# Reading a minibinder's interface with an FHA domain

An arginine stands out at this site, offering a binder both a strand backbone to pair with and a long, positively charged side chain. It belongs to our target, an FHA domain-containing protein from the Terrabacteria group.

Target sequence: MDEKVTDEEPRLCGLEGEFAGSSFRLNEQGLSIGRDPLQCSLVFPLNVEEVSRKHCTLWFDESRRVFVLEDHDSSNGTFLQSGERLVPKKAYELQSGERFVLSGSRHWFEVRDARHI

The starting minibinder, 81 residues long: MRVFLLRPFDTERSKKALKVVIAKLDKGLDYYFNDPEVIDPKGNEYFNIIAIPVDPTIKEATVFAVDYDTKEATSRIMPLN

Every structure and every effect on binding here comes from computation, with nothing measured at the bench.

At the start, binder Glu37 and Ile39 pair backbone to backbone with that arginine, target Arg25, and with target Ser23. Nonpolar binder side chains gather around target Pro37, Leu38 and Val43. Each candidate makes one mutation in the running best binder.

## Candidate 1: p.Asp10Lys

Q: Binder Asp10 sits in a loop near the like charge of target Glu28. Is binding preserved, improved, or reduced following p.Asp10Lys?

A: Preserved, by prediction. Lysine forms a salt bridge with target Glu28, but water may screen such a pair enough to make it worth little. The starting design remains the running best.

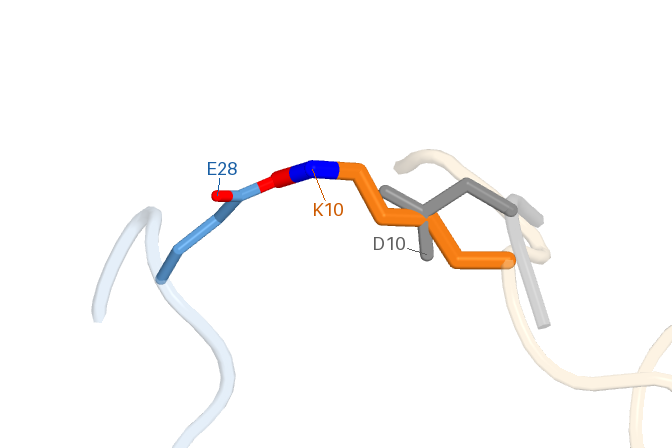
The p.Asp10Lys site, with the old side chain in gray, the new one in orange and target Glu28 in blue. In every panel, a dashed line is a polar contact in that particular model; the text goes by what most predictions agree on, which may be fewer bonds.

## Candidate 2: p.Pro79Tyr

Q: Pro79, in the binder's sixth strand, only grazes target Leu46. Does p.Pro79Tyr favour or disfavour binding?

A: It favours predicted binding and is carried forward. Tyrosine also only grazes target Leu46, so contacts do not explain the gain. Possibly the strand benefits from losing proline's backbone constraints.

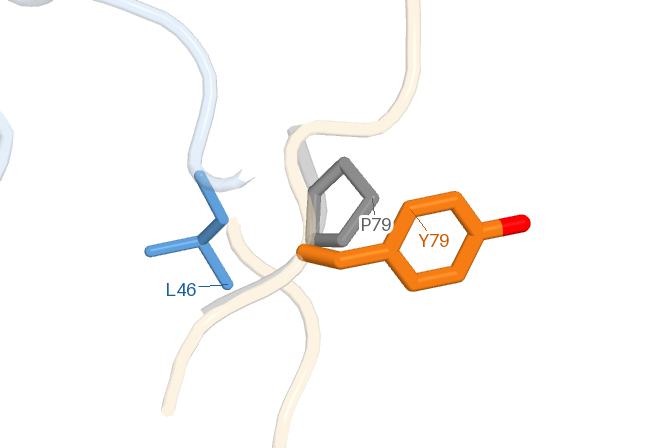
Mutation p.Pro79Tyr beside target Leu46.

## Candidate 3: p.Asp35Trp

Q: Binder Asp35, in a loop, has minimal contact with target Ser41. Would p.Asp35Trp be a step backward?

A: No, it is a predicted step forward, and it joins Tyr79 in the running best. Tryptophan merely brushes target Asn27 and Ser41. Losing the charge or gaining a ring may help, though no substantial new contact shows how.

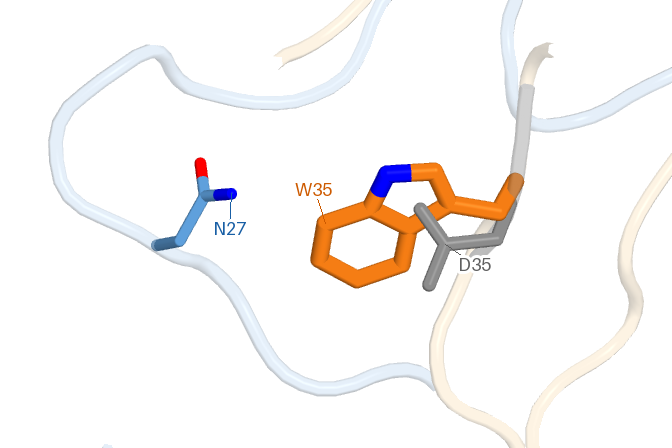
Mutation p.Asp35Trp with target Asn27.

## Candidate 4: p.Glu37Pro

Q: Glu37, in the binder's third strand, lies against target Arg25, pairs with its backbone and sits near the like charge of target Glu9. Does p.Glu37Pro undermine what the running best already does well?

A: Yes, predicted binding falls sharply, and Glu37 stays. No reliable bound arrangement emerges to inspect. Proline lacks both a negative charge and a backbone amide hydrogen, so it plausibly makes a poor partner for target Arg25 and may distort the strand.

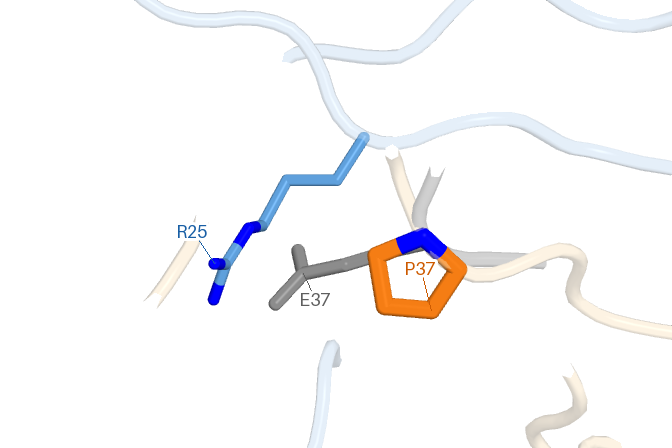
Mutation p.Glu37Pro with target Arg25.

## Candidate 5: p.Ile50Tyr

Q: Ile50, in the binder's fourth strand, rests on target Pro37 and Val43. How does p.Ile50Tyr look for binding?

A: Unremarkable, with predicted binding about unchanged, so Ile50 stays. Tyrosine keeps target Val43 and leaves target Pro37, instead lying against target Ser41 and hydrogen-bonding to its backbone. The gain and loss may cancel.

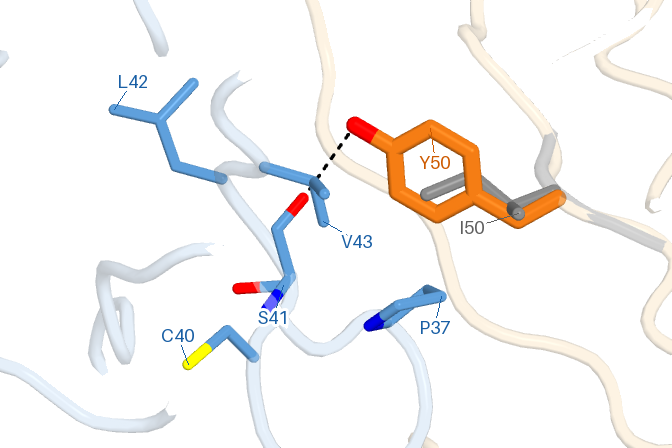
Mutation p.Ile50Tyr among target Pro37, Cys40, Ser41, Leu42 and Val43.

## Candidate 6: p.Leu6Phe

Q: Binder Leu6 reaches from a loop to nestle against target Leu38. Is binding preserved, improved, or reduced following p.Leu6Phe?

A: Greatly reduced in the prediction, so Leu6 is kept. Phenylalanine still meets target Leu38, and binder Arg7 now leans on target Asn27. However, binder Pro8 loses target Gln29, and binder Ile50 loses target Pro37. The larger, flat ring probably shifts how the surrounding surfaces fit.

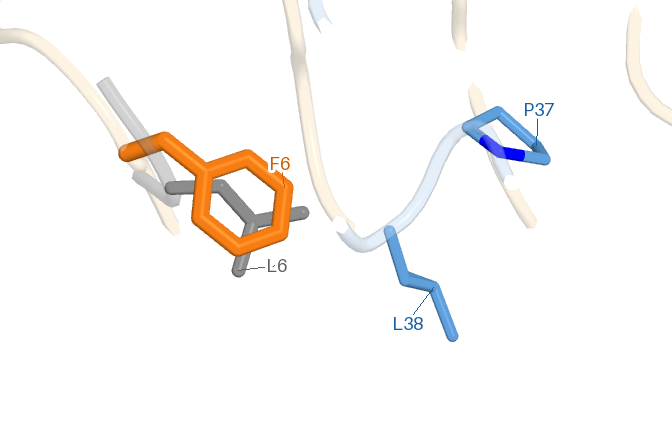
Mutation p.Leu6Phe beside target Pro37 and Leu38.

## Candidate 7: p.Glu45Asn

Q: Glu45, in the binder's fourth strand, forms a salt bridge with target Arg25. Does p.Glu45Asn favour or disfavour binding?

A: It is predicted to do neither, and the running best stands. The shorter, neutral asparagine gives up the bridge and only skims target Val5, suggesting that this charge pair contributes little overall.

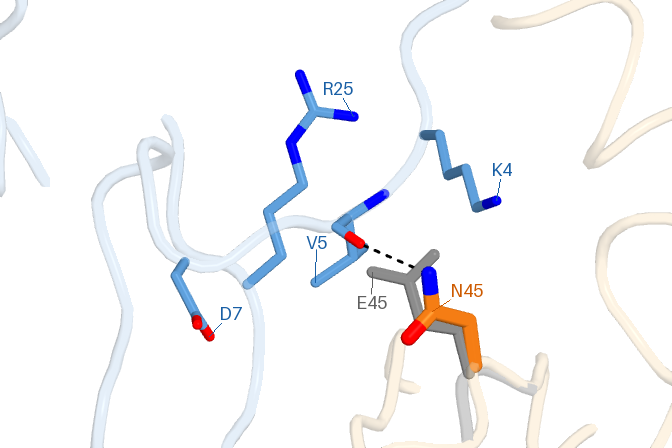
Mutation p.Glu45Asn with target Lys4, Val5, Asp7 and Arg25.

## Candidate 8: p.Glu37Asp

Q: Return to binder Glu37, with its packing and backbone hydrogen bond to target Arg25. Would p.Glu37Asp be a step backward?

A: No, the prediction is more like standing still, and Glu37 is retained. Aspartate stays against target Arg25, trading the backbone bond for a salt bridge. Binder Ile39 gains contact with target Arg11, while binder Ile50 loses target Val43. Charge attraction may compensate for the lost pairing.

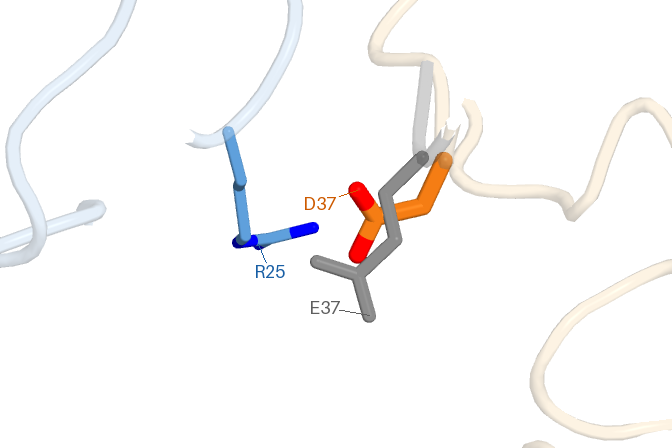
Mutation p.Glu37Asp beside target Arg25.

## Candidate 9: p.Glu45Gln

Q: Binder Glu45 still bridges to target Arg25, and glutamine offers its length without its charge. Does p.Glu45Gln undermine what the running best does well?

A: No, it keeps pace in predicted binding, though it is not adopted. Glutamine makes only faint contact with target Val5, and binder Ile50 slips off target Val43. Both neutral replacements suggest that this salt bridge is dispensable.

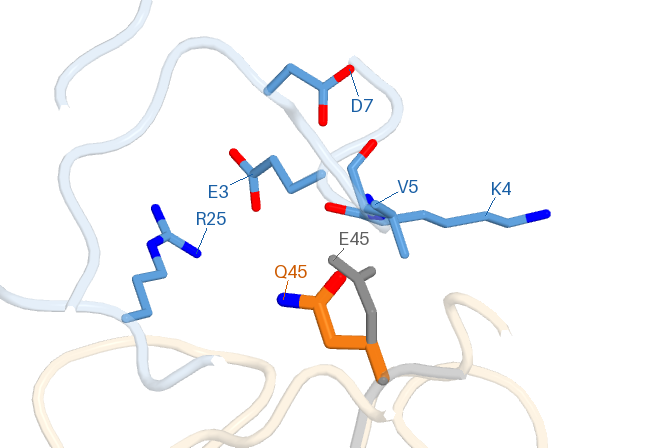
Mutation p.Glu45Gln with target Glu3, Lys4, Val5, Asp7 and Arg25.

## Candidate 10: p.Arg7Lys

Q: From a binder loop, Arg7 hydrogen-bonds to target Asn27 and the backbone of target Gly30. How does p.Arg7Lys look for binding?

A: Poor; predicted binding deteriorates badly, and Arg7 stays. Lysine loses both bonds and scarcely reaches target Gln29. Since the charge is unchanged, what probably matters is arginine's reach and its flat guanidinium group, which can donate hydrogen bonds in several directions.

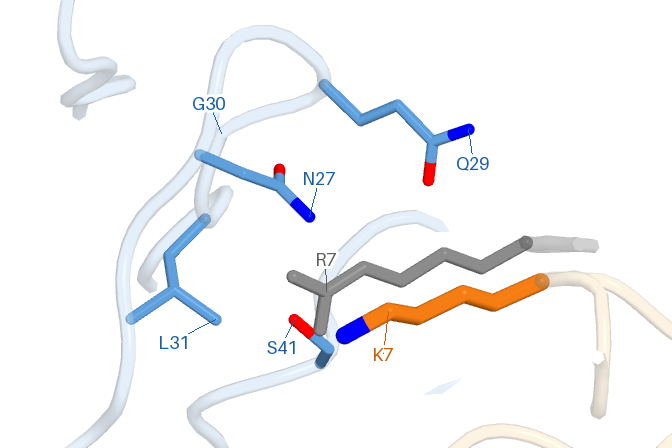
Mutation p.Arg7Lys among target Asn27, Gln29, Gly30, Leu31 and Ser41.

## Candidate 11: p.Trp35Tyr

Q: The binder's loop residue Trp35 lightly touches target Asn27 and Ser41. Is binding preserved, improved, or reduced following p.Trp35Tyr?

A: Improved, as modelled, so the running best now carries Tyr35 and Tyr79. The new tyrosine just brushes target Ser41, and binder Ile50 loses target Val43. A smaller ring may suit the loop better, but the contacts leave the gain unexplained.

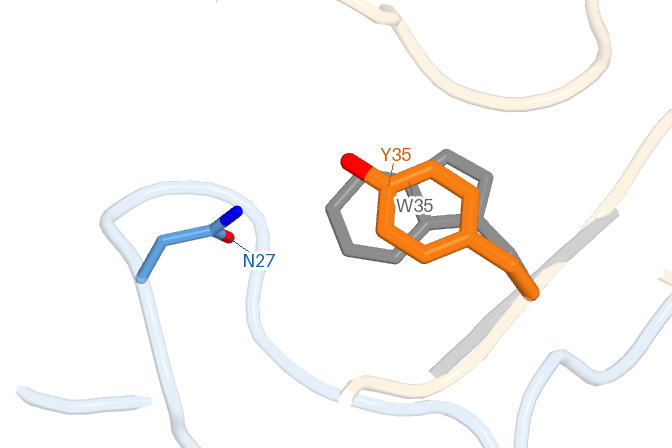
Mutation p.Trp35Tyr with target Asn27.

## Candidate 12: p.Ile39Leu

Q: Ile39, in the binder's third strand, rests against target Ser23 and pairs with its backbone. Does p.Ile39Leu favour or disfavour binding?

A: Neither, by prediction, so Ile39 remains. Leucine loses the packing but keeps the backbone hydrogen bond, which may be this position's more important contribution.

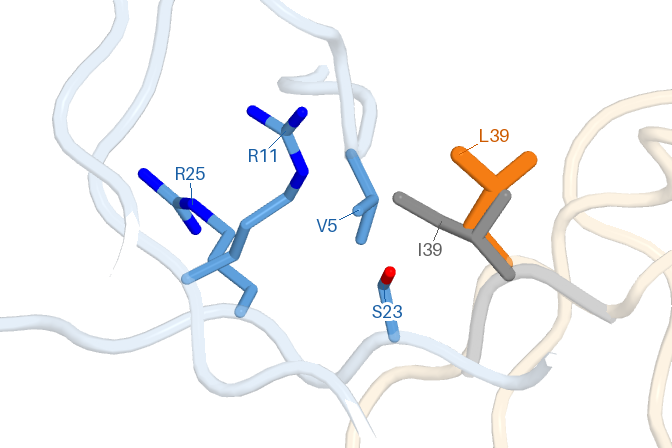
Mutation p.Ile39Leu with target Val5, Arg11, Ser23 and Arg25.

## Candidate 13: p.Ile50Val

Q: In the running best, the strand residue Ile50 sits against target Pro37. Would p.Ile50Val be a step backward?

A: No, predicted binding stands about still, and the mutation is set aside. The smaller valine hardly reaches target Pro37. With tyrosine also tolerated, this position seems not to demand an exact fit.

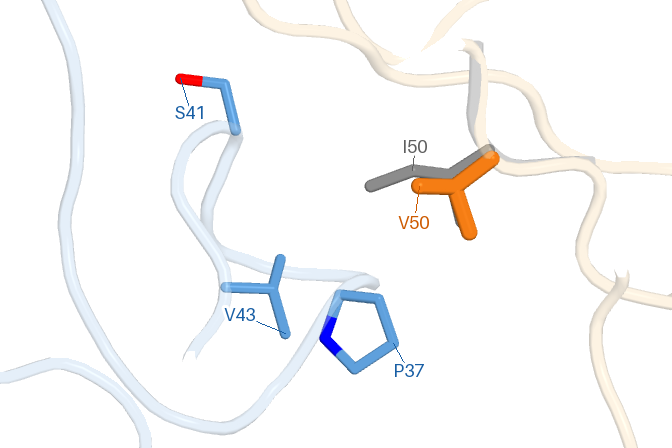
Mutation p.Ile50Val near target Pro37, Ser41 and Val43.

## Candidate 14: p.Glu37Lys

Q: Binder Glu37 continues to lie along target Arg25, backbone bonded to backbone. Does p.Glu37Lys undermine what the running best does well?

A: Yes, it severely undermines predicted binding, and Glu37 is kept. Lysine preserves both contacts. Elsewhere, binder Arg7 gains packing and a hydrogen bond with target Ser41, binder Ile50 regains target Val43, and binder Ile39 loses its packing against target Ser23.

The likely trouble is a positive charge beside target Arg25. A preference for negative charge would fit the whole series: glutamate and aspartate perform alike, while proline and lysine fall far behind.

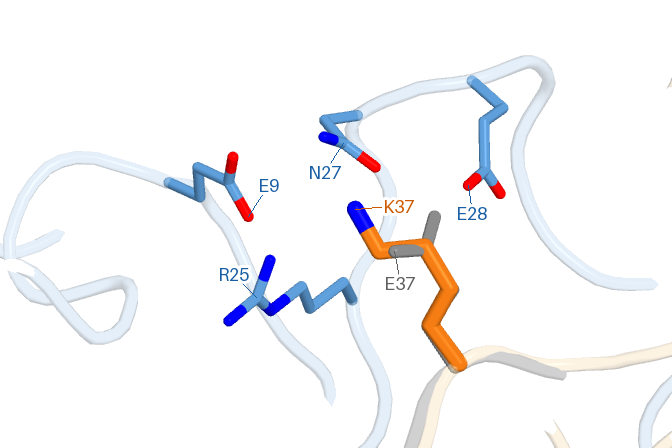
Mutation p.Glu37Lys among target Glu9, Arg25, Asn27 and Glu28.

## Candidate 15: p.Asn81Tyr

Q: Asn81, at the binder's C terminus, makes glancing contact with target Leu46. How does p.Asn81Tyr look for binding?

A: Unremarkable; computed binding is essentially unchanged, and Asn81 stays. Tyrosine's contact with target Leu46 is just as marginal, perhaps because a chain end does little to hold a ring in place.

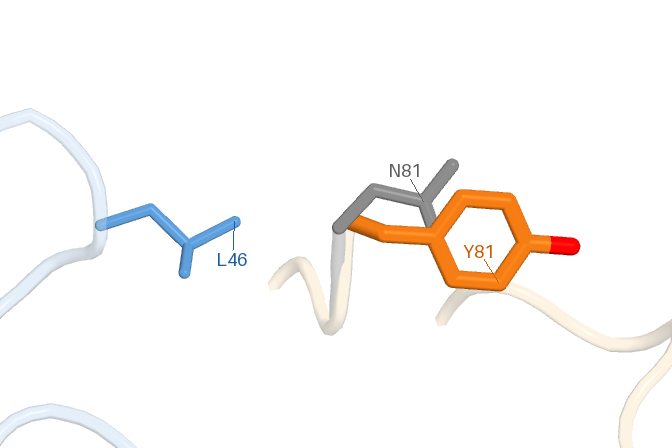
Mutation p.Asn81Tyr beside target Leu46.

## Candidate 16: p.Asn34Gln

Q: Asn34, in the binder's second strand, hydrogen-bonds to the backbone of target Pro37 and Cys40 and rests on target Ser41. Is binding preserved, improved, or reduced following p.Asn34Gln?

A: Preserved in the prediction, leaving the running best unchanged. Glutamine keeps those contacts, adding packing against target Cys40 and a hydrogen bond to target Ser41. The shared amide probably does the useful work, and the longer chain's flexibility may offset the additions.

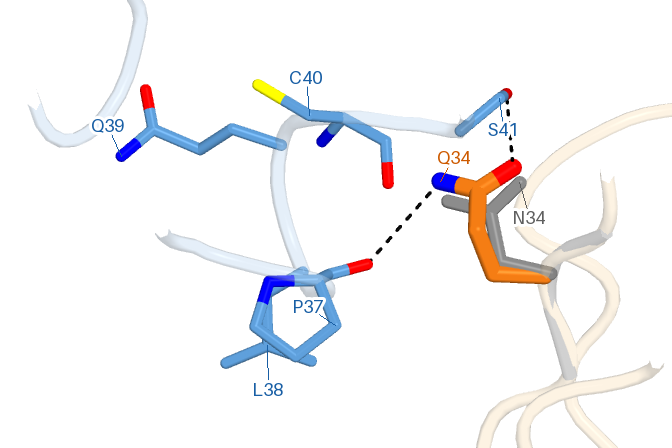
Mutation p.Asn34Gln with target Pro37, Leu38, Gln39, Cys40 and Ser41.

## Candidate 17: p.Pro41Gln

Q: Binder Pro41 lies in a loop against target Gly21. Does p.Pro41Gln favour or disfavour binding?

A: It is expected to do neither, and Pro41 stays. Glutamine also lies against target Gly21, suggesting that this contact does not require proline's ring.

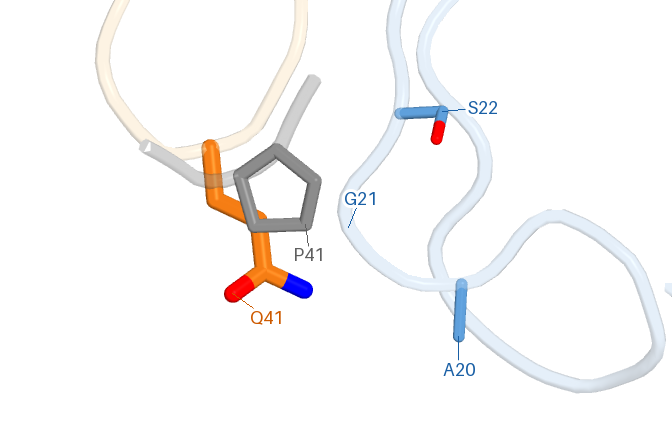
Mutation p.Pro41Gln beside target Ala20, Gly21 and Ser22.

## What this target wants from a binder

The overall best design is p.Asp35Tyr/p.Pro79Tyr, predicted to bind far better than the start, with a confidently modelled interface.

Final sequence: MRVFLLRPFDTERSKKALKVVIAKLDKGLDYYFNYPEVIDPKGNEYFNIIAIPVDPTIKEATVFAVDYDTKEATSRIMYLN

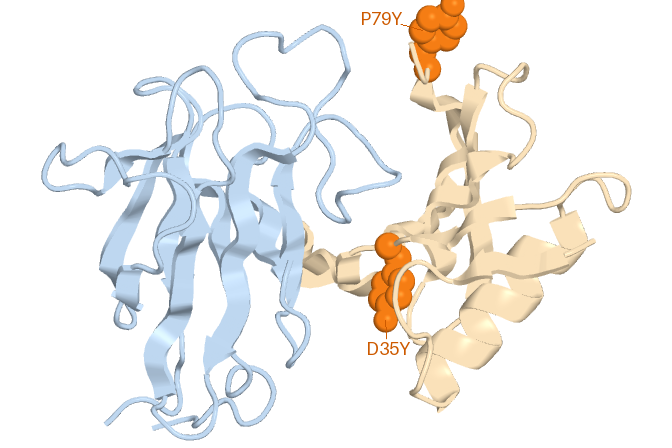
The final complex, with the target in pale blue, the binder in pale orange and the side chains of p.Asp35Tyr/p.Pro79Tyr as orange spheres.

The predictions favour a binder whose strand pairs with target Ser23 and Arg25 through positions 39 and 37, with an acidic side chain at 37. Alongside, binder Pro36 and Val38 cover target Phe24, and binder Tyr68 hydrogen-bonds to target Arg25. An amide at binder position 34 engages the backbone of target Pro37 and Cys40, while binder Leu6, Tyr32, Ile50, Ile52, Met78 and Leu80 cover the nonpolar patch of target Pro37, Leu38 and Val43.

They also favour arginine at binder position 7 and tyrosine at 35 and 79, although direct contacts do not account for either tyrosine's benefit. Binder positions 10, 34, 39, 41, 45, 50 and 81 tolerate the replacements tried, and an extra salt bridge or hydrogen bond need not improve predicted binding. What the predictions warn against is proline or lysine at binder position 37, phenylalanine in place of the smaller leucine at 6, and lysine as a stand-in for arginine at 7.